# Side-chain replacements in a nanobody against Fusobacterium YoeB

The target is the putative mRNA interferase YoeB from Fusobacterium.

Target sequence: MKDGILWHPKAWNEYSKWIIDRNIAIAKKIVELTKDISKNGLLTGLGKPERLKHYKKAIYSRRITDEHRLVYDVFDDTVRILSCEGHYKDKNFDEY

Starting nanobody, numbered sequentially like the target: EVQLVESGGGLVQAGGSLRLSCVASGIDLSRIVLAWYRQPPGNERDWVATIWRSFPSYADSVKGRFTVSRDNAKNTLYLQMNSLEPEDTATYYCWDDTNKIWGQGTLVTVSS

In silico complex, binder last:
Amino acid sequence: MKDGILWHPKAWNEYSKWIIDRNIAIAKKIVELTKDISKNGLLTGLGKPERLKHYKKAIYSRRITDEHRLVYDVFDDTVRILSCEGHYKDKNFDEY
Amino acid sequence: EVQLVESGGGLVQAGGSLRLSCVASGIDLSRIVLAWYRQPPGNERDWVATIWRSFPSYADSVKGRFTVSRDNAKNTLYLQMNSLEPEDTATYYCWDDTNKIWGQGTLVTVSS
């Protein structure tokens, strides 16, 4: 079955940059939140999960820090990370 | 062709209960994200509940009163609505987030 995580290319680039720039605490938090989604589901658990009301499709967010959000959906029965840098208010996930 | 058909709506007094059903054809519900939305008269559709695998999620306005579930053998999504309030009056729709398909809706009227 699909126990993995999918990464939108933009989100993978953001995660990779956290690592390259040695922001280890942020990178670790992203992994912690991603594992928590698999354990507790889309809207229960760490990071104050919420559903983004602006979008008709189901898109979710968890807090990485005050400034950064982990944004995700489900694609082909697999959690897909759409963004892990910046705030979702500054992005348009209809374009993803 | 994928179709979603809701049923179970009707008139109920405040404090009562109803169970809505959404029967799917042409798709296996077990592998997709499913949701209930409702549209109060004269208003936009509002999210009510979502279920992915065994993980339900609820809007704050319905937590503790509504339960979403599914029966994969019957290819059916359910919404159990308890402690109904007049504010719950709406047309209820099921939503297949994977294929982006709405059902036709079922009207729930809650009288005081």

Every structure and effect described here comes from a computer model's assessment of the interface, not from measurement.

## 1. R53G and D97G

Nanobody R53, in CDR2, forms a salt bridge with target D77 and hydrogen bonds to the backbone of target K2 and D77. Nanobody D97, in CDR3, rests against target K57 and A58 and hydrogen bonds to the A58 backbone. Replacing both with glycine is predicted to be severely damaging.

The model cannot place this mutant reliably. Losing both polar anchors and loosening both loops probably contribute, but the two replacements cannot be judged separately.

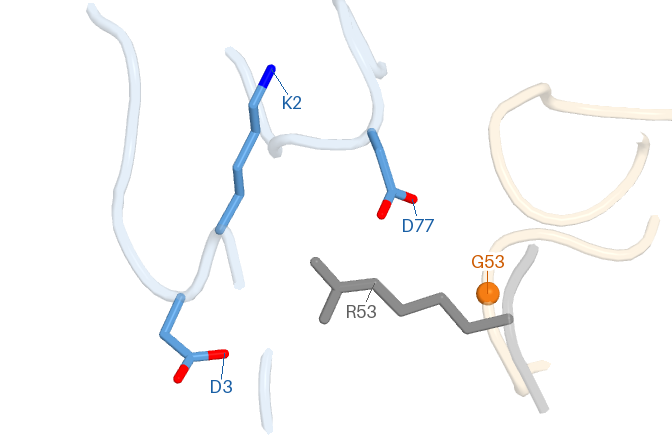
R53G laid onto the parent's pose near target K2, D3 and D77, with the old side chain gray, the new residue orange and target residues blue. In every panel, a dashed line is a polar contact in that particular model; the discussion ignores those that don't recur across predictions.

## 2. D97Y

This mutant changes only nanobody D97, the partner of target K57 and A58, to tyrosine. It underperforms the parent sequence, still the starting design, in silico.

No dependable pose emerges. A bulky, neutral ring is probably a poor substitute for a small carboxylate beside a lysine.

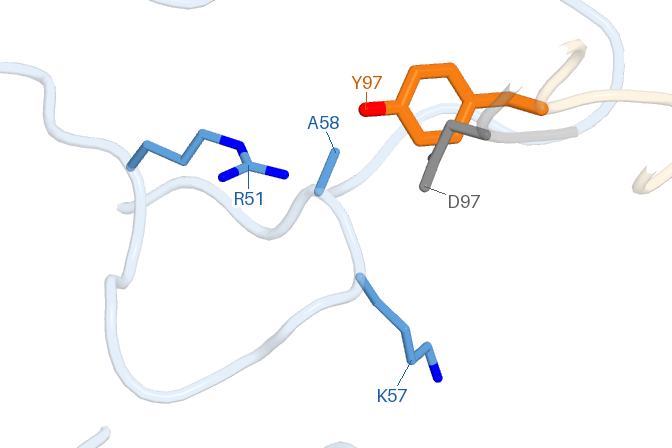
D97Y with target R51, K57 and A58.

## 3. W95I

W95, in the nanobody's CDR3, only grazes target K56. With isoleucine here, predicted affinity is essentially unchanged, and the parent sequence stays.

I95 has no consistent target contact, and nanobody D97 stops packing against target K57. In this background, the tryptophan's marginal contact seems dispensable.

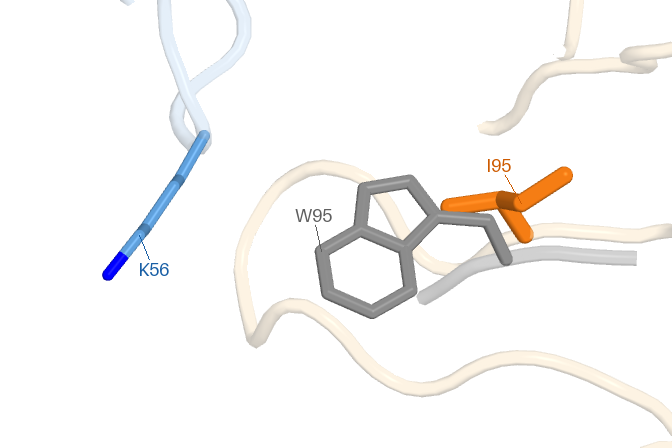
W95I with target K56.

## 4. F55M and K100A

Nanobody F55, in CDR2, lies across target K39, N40 and G41, where a helix ends. Nanobody K100, in CDR3, leans against target K57. The pair of replacements is predicted to be tolerated, with no gain, and is not kept.

M55 touches only target G41, and A100 has no stable contact. Meanwhile, nanobody V33 gains packing with target L42, and nanobody S57 hydrogen bonds to the backbone of target L43. These gains, or the removal of a positive charge near target K57, may offset the losses.

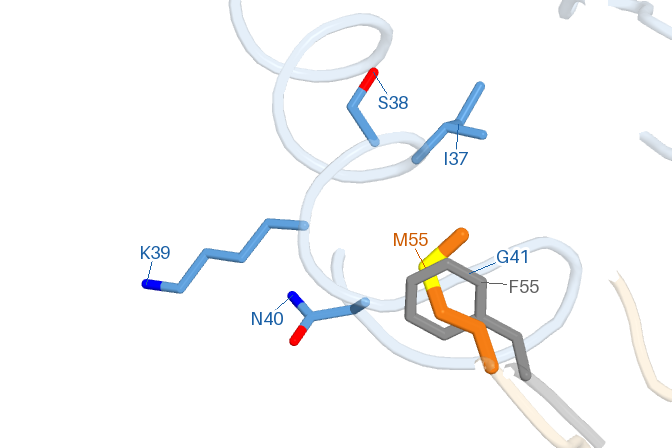
F55M with target I37, S38, K39, N40 and G41.

## 5. T98N

T98, in the nanobody's CDR3, makes no persistent contact with the target. Changing it to asparagine is expected to enhance affinity, and this mutant becomes the parent sequence.

N98 packs against target F75 and hydrogen bonds to the backbone of target D76. Its amide reaches farther than threonine's hydroxyl, which plausibly helps secure the loop. Salt bridges also appear between nanobody D97 and target K57 and between nanobody R53 and target D3. Nanobody R31 gains a main-chain hydrogen bond with target D77, while nanobody W47 loses its packing on target L43.

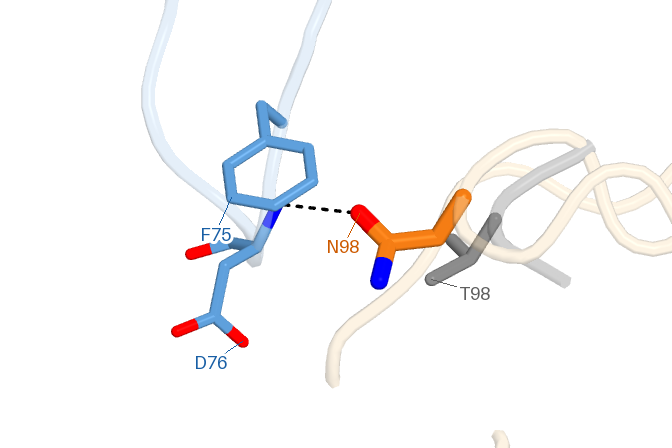
T98N with target F75 and D76.

## 6. D97W and K100E

Nanobody D97 now adds a salt bridge with target K57 to its packing and its bond to the target A58 backbone. Nanobody K100 only brushes target K57. The double mutant underperforms the parent sequence by a wide margin in silico.

Its position on the target is uncertain. If a glutamate at 100 offers any attraction to the target lysine, it appears insufficient alongside a large indole at 97.

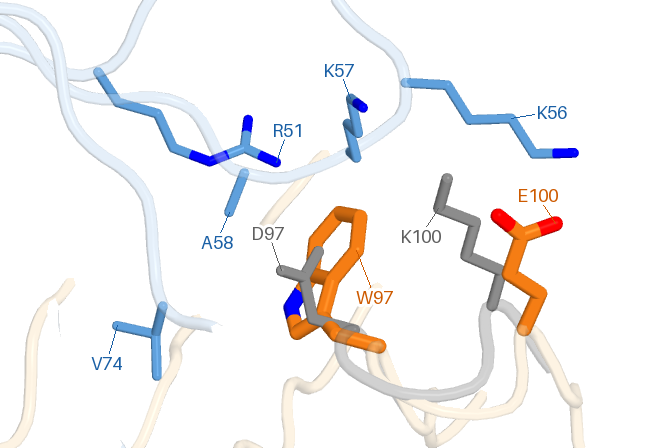
D97W and K100E with target R51, K56, K57, A58 and V74.

## 7. F55T and N98V

Nanobody F55 covers target K39 through G41, and nanobody N98 engages target F75 and the D76 backbone. Replacing them with threonine and valine is expected to reduce affinity sharply.

The prediction settles on no clear arrangement. Threonine lacks the ring's broad surface and valine cannot form a side-chain hydrogen bond, so either could be responsible.

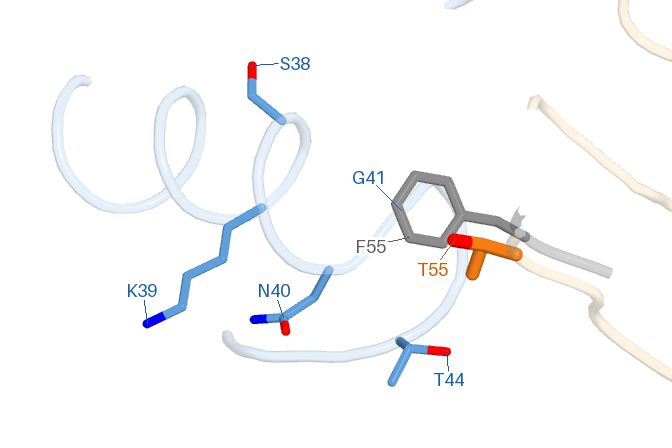
F55T with target S38, K39, N40, G41 and T44.

## 8. T50V and D97L

T50, in the nanobody's CDR2, sits at the edge of contact with target Y60, while nanobody D97 holds target K57 and A58. The prediction for this mutant is strongly unfavorable.

No trustworthy complex results. Both replacements roughly preserve shape while removing polar groups. Loss of the aspartate's charge is the likelier cause, although T50V is not tested alone.

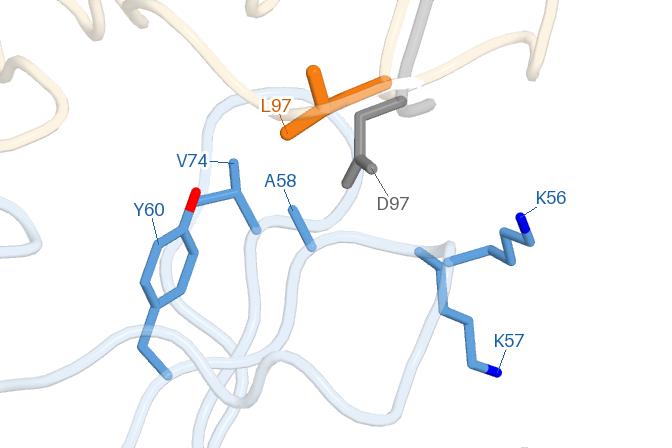
D97L with target K56, K57, A58, Y60 and V74.

## 9. T50S and R53K

Nanobody T50 lightly touches target Y60. Nanobody R53 packs against target M1, forms salt bridges with target D3 and D77, and hydrogen bonds to the D77 backbone. Together, these conservative replacements are predicted to be damaging.

S50 has no lasting contact, and K53 only skims target M1, K2, D3 and D77. Nanobody D97 also loses its interactions with target K57 and its bond to target A58, though nanobody W47 regains target L43. Lysine may be unable to reproduce arginine's branched bonding, but the serine could equally explain the decline.

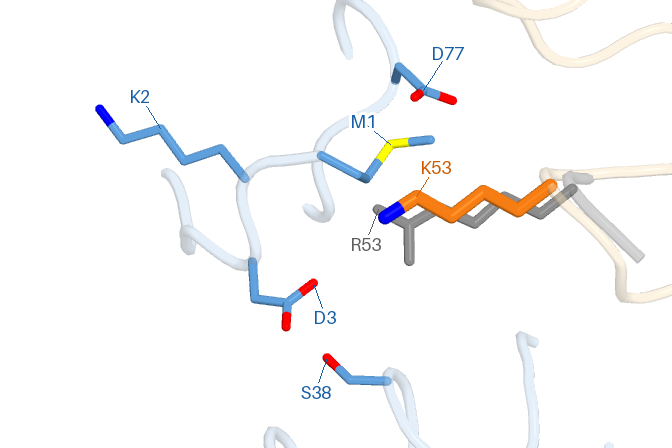
R53K with target M1, K2, D3, S38 and D77.

## 10. L29I and K100S

L29, in the nanobody's CDR1, has no regular target contact, and nanobody K100 makes only a glancing one with target K57. This mutant greatly outperforms the parent sequence in silico and takes its place, carrying N98 forward too.

Neither I29 nor S100 consistently touches the target, so contacts do not explain the gain. Serine may relieve repulsion near the target's lysines, or isoleucine may support CDR1 better. Neither can be credited alone, and the earlier removal of this lysine, paired with F55M, brings no net gain.

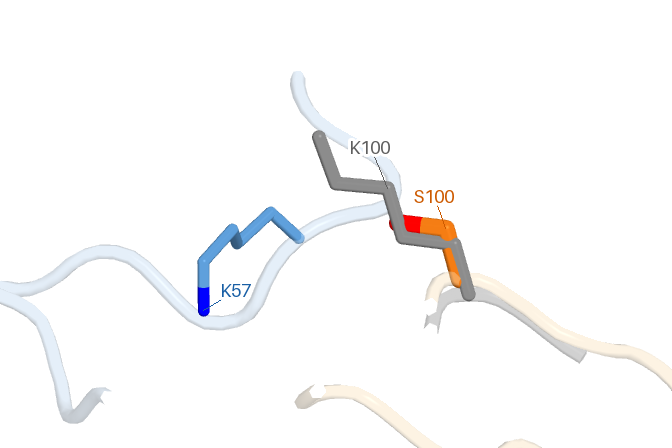
K100S with target K57.

## 11. F55P and D97T

Nanobody F55 still spans target K39 through G41, and nanobody D97 still pairs with target K57 and A58. A large loss of affinity is expected when they become proline and threonine.

The model finds no convincing pose. Proline may distort CDR2, while threonine cannot supply the CDR3 salt bridge. Their separate effects remain unknown.

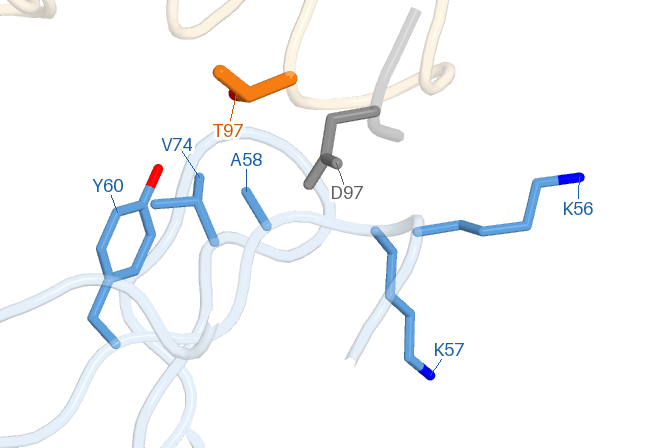
D97T with target K56, K57, A58, Y60 and V74.

## 12. R31T and D97Y

R31, in the nanobody's CDR1, bonds to target D77 through the main chain of both residues. Here it becomes threonine, and nanobody D97, the partner of target K57 and A58, becomes tyrosine. The combination is predicted to be highly damaging.

Again, placement is unreliable. D97Y is already unfavorable alone in the starting design, so this result says little about R31T.

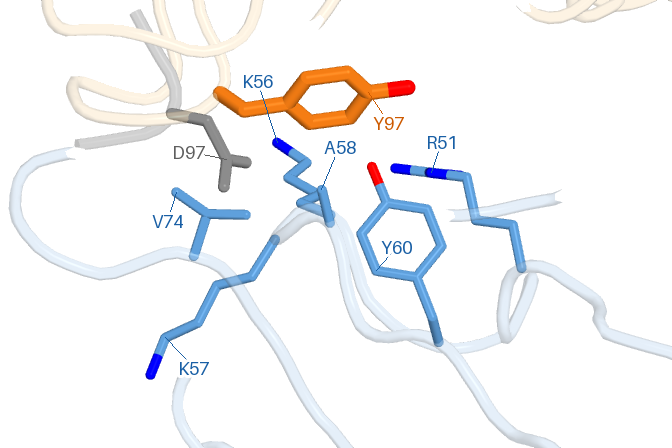
D97Y with target R51, K56, K57, A58, Y60 and V74.

## 13. T50S

This replacement removes just a methyl group from nanobody T50, which faintly contacts target Y60. In silico, the mutant underperforms the parent sequence.

S50 makes no sustained target contact. The methyl may fill a small space or steady CDR2, since so faint a contact hardly explains the loss. Serine could therefore also account for the decline in mutant 9, leaving the cost of R53K unresolved.

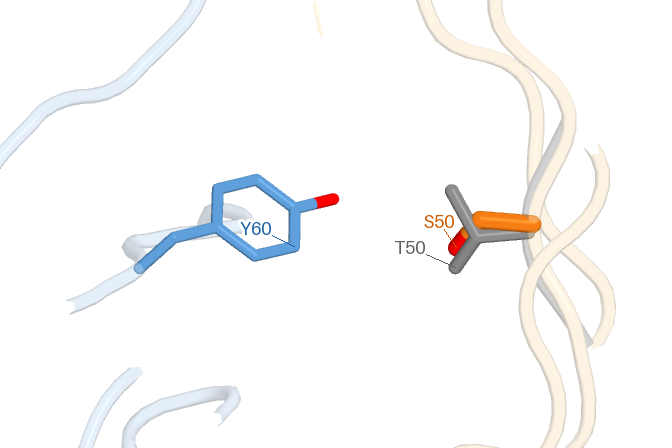
T50S with target Y60.

## 14. R31K

Nanobody R31, with its main-chain hydrogen bond to target D77, becomes lysine. The replacement is predicted to be tolerated without benefit, so the parent sequence keeps its arginine.

K31 makes the same bond. A backbone interaction can survive a side-chain change, and lysine also preserves the positive charge near target D76 and D77.

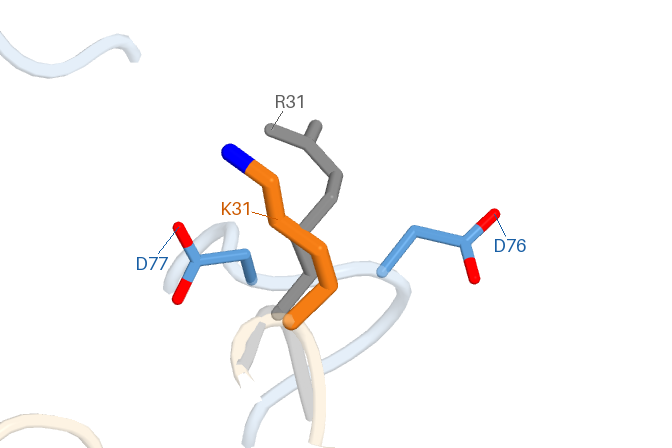
R31K with target D76 and D77.

## 15. F55I

Isoleucine replaces nanobody F55, the ring lying over target K39, N40 and G41. This is expected to reduce affinity substantially.

I55 reaches only target G41. Nanobody R31 trades its bond to target D77 for a salt bridge with target D76, and nanobody V33 gains target L42. In the framework, nanobody Y37 loses its bond to the target K56 backbone, and nanobody W47 shifts from target R51 to L43.

Methionine also touches only target G41, yet is tolerated alongside K100A in an earlier background. Lost coverage may therefore be only part of the reason, with isoleucine's branching near the backbone perhaps disturbing the fit.

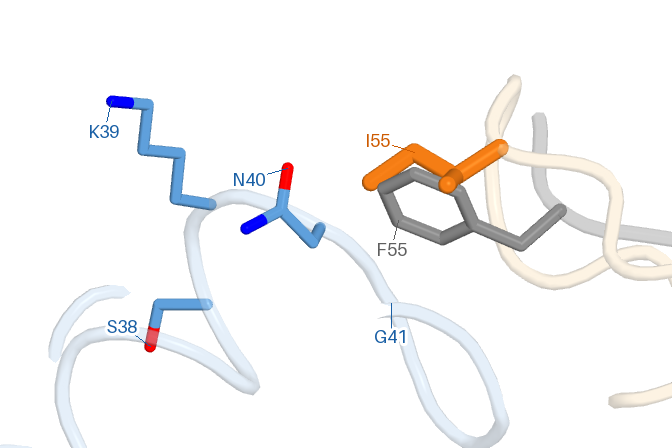
F55I with target S38, K39, N40 and G41.

## 16. W95Y

In the current parent sequence, nanobody W95 packs properly against target K56. The tyrosine mutant performs far worse in silico.

Y95 merely grazes target K56 and K57, and nanobody N98 loses its bond to the target D76 backbone. Nanobody R31 gains a salt bridge with target D76, and nanobody W47 touches target L43. Since W95I is tolerated in the starting design, the indole may matter mainly once it is seated against the lysine. Alternatively, tyrosine itself may disturb CDR3.

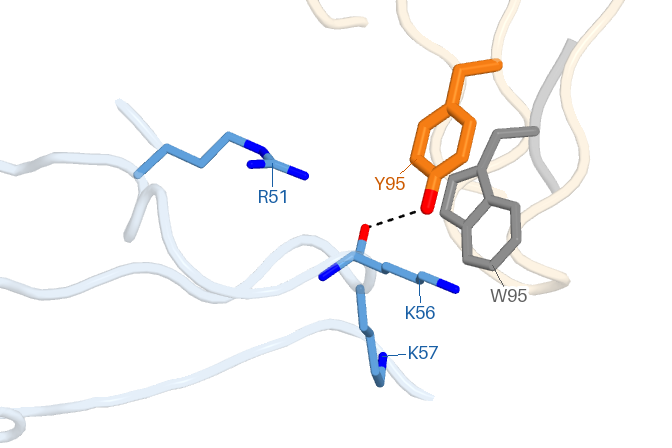
W95Y with target R51, K56 and K57.

## 17. S57V

S57, in the nanobody's CDR2, rests against target L43. Valine at this position is predicted to be very damaging.

V57 still packs against that leucine, and nanobody R31 gains a salt bridge with target D76, so the contacts leave the loss unexplained. The position may need serine's small size or its hydroxyl, despite the hydrophobic neighbor.

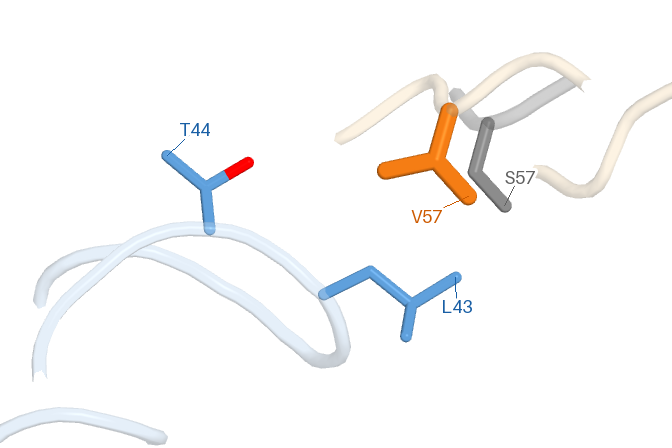
S57V with target L43 and T44.

## 18. D97N

Nanobody D97, which packs against target K57 and A58 and bonds to both, becomes its neutral counterpart, asparagine. Affinity is expected to fall steeply.

N97 keeps the hydrogen bond to the target A58 backbone but loses the salt bridge and packing. Nanobody W102 also leaves target K56, while nanobody W47 gains target L43. Because size hardly changes, this is the clearest suggestion that the negative charge matters.

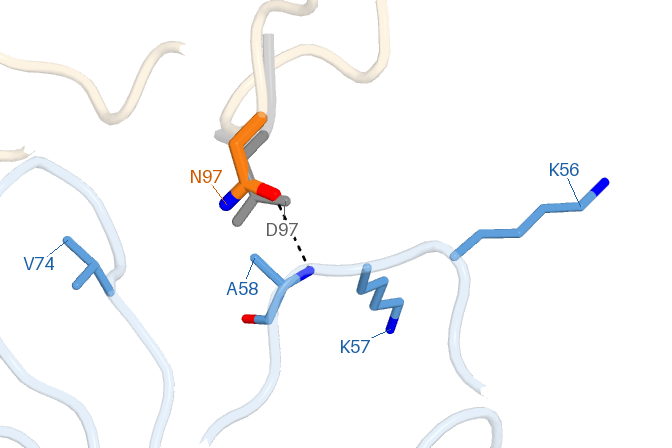
D97N with target K56, K57, A58 and V74.

## 19. D97W

Tryptophan alone now replaces nanobody D97 beside target K57 and A58. The mutant falls far below the parent sequence in silico.

The model yields no credible pose. Added bulk probably compounds the lost charge, and this replacement could by itself account for the result of mutant 6.

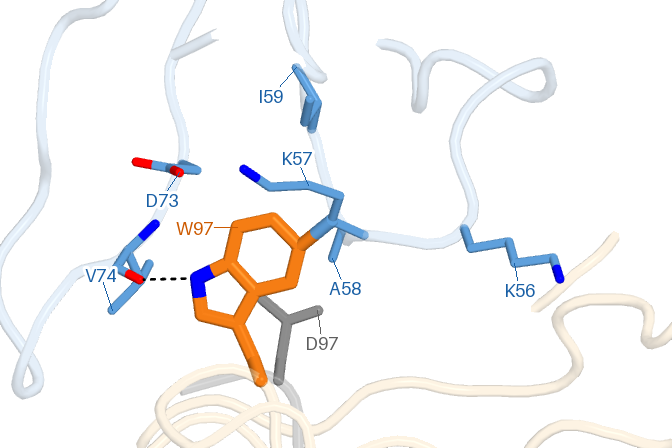
D97W with target K56, K57, A58, I59, D73 and V74.

## What the predictions favor

The best design is mutant 10, which carries L29I, T98N and K100S. It far outperforms the starting nanobody in silico, and its interface is modelled with confidence.

Final sequence: EVQLVESGGGLVQAGGSLRLSCVASGIDISRIVLAWYRQPPGNERDWVATIWRSFPSYADSVKGRFTVSRDNAKNTLYLQMNSLEPEDTATYYCWDDNNSIWGQGTLVTVSS

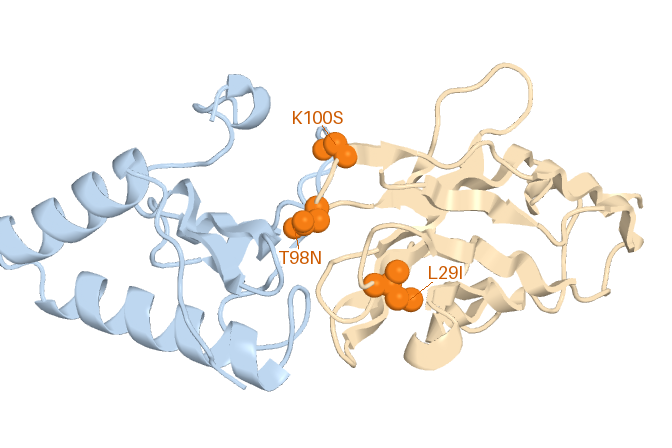
The whole final complex, with the target pale blue, the nanobody pale orange and side chains that differ from the start as orange spheres.

The predictions favor a small acidic residue at nanobody position 97, paired with target K57 and bonded to the A58 backbone. Every mutant lacking this aspartate fares worse. Next to it, asparagine at 98 suits target F75 and the D76 backbone. Nanobody R53 supplies the opposite charge for target D3 and D77, although it is never replaced alone, and position 31 accepts arginine or lysine.

Aromatic side chains provide much of the modelled packing. Nanobody F55 covers target K39 through G41, and nanobody W95 and W102 meet target K56. Nanobody W52 contacts target G41, L42, V74 and V79 and hydrogen bonds to target D77. Nanobody V33, Y37 and W47 engage target V74, the K56 backbone and R51, respectively. Of these, only positions 55 and 95 are varied.

Elsewhere on the nanobody, the predictions favor threonine over serine at 50, serine over valine at 57, and I29 with S100 as a pair. They argue against neutral or bulky residues at 97, isoleucine at 55, tyrosine at 95, and assuming that a similar-looking side chain will serve equally well.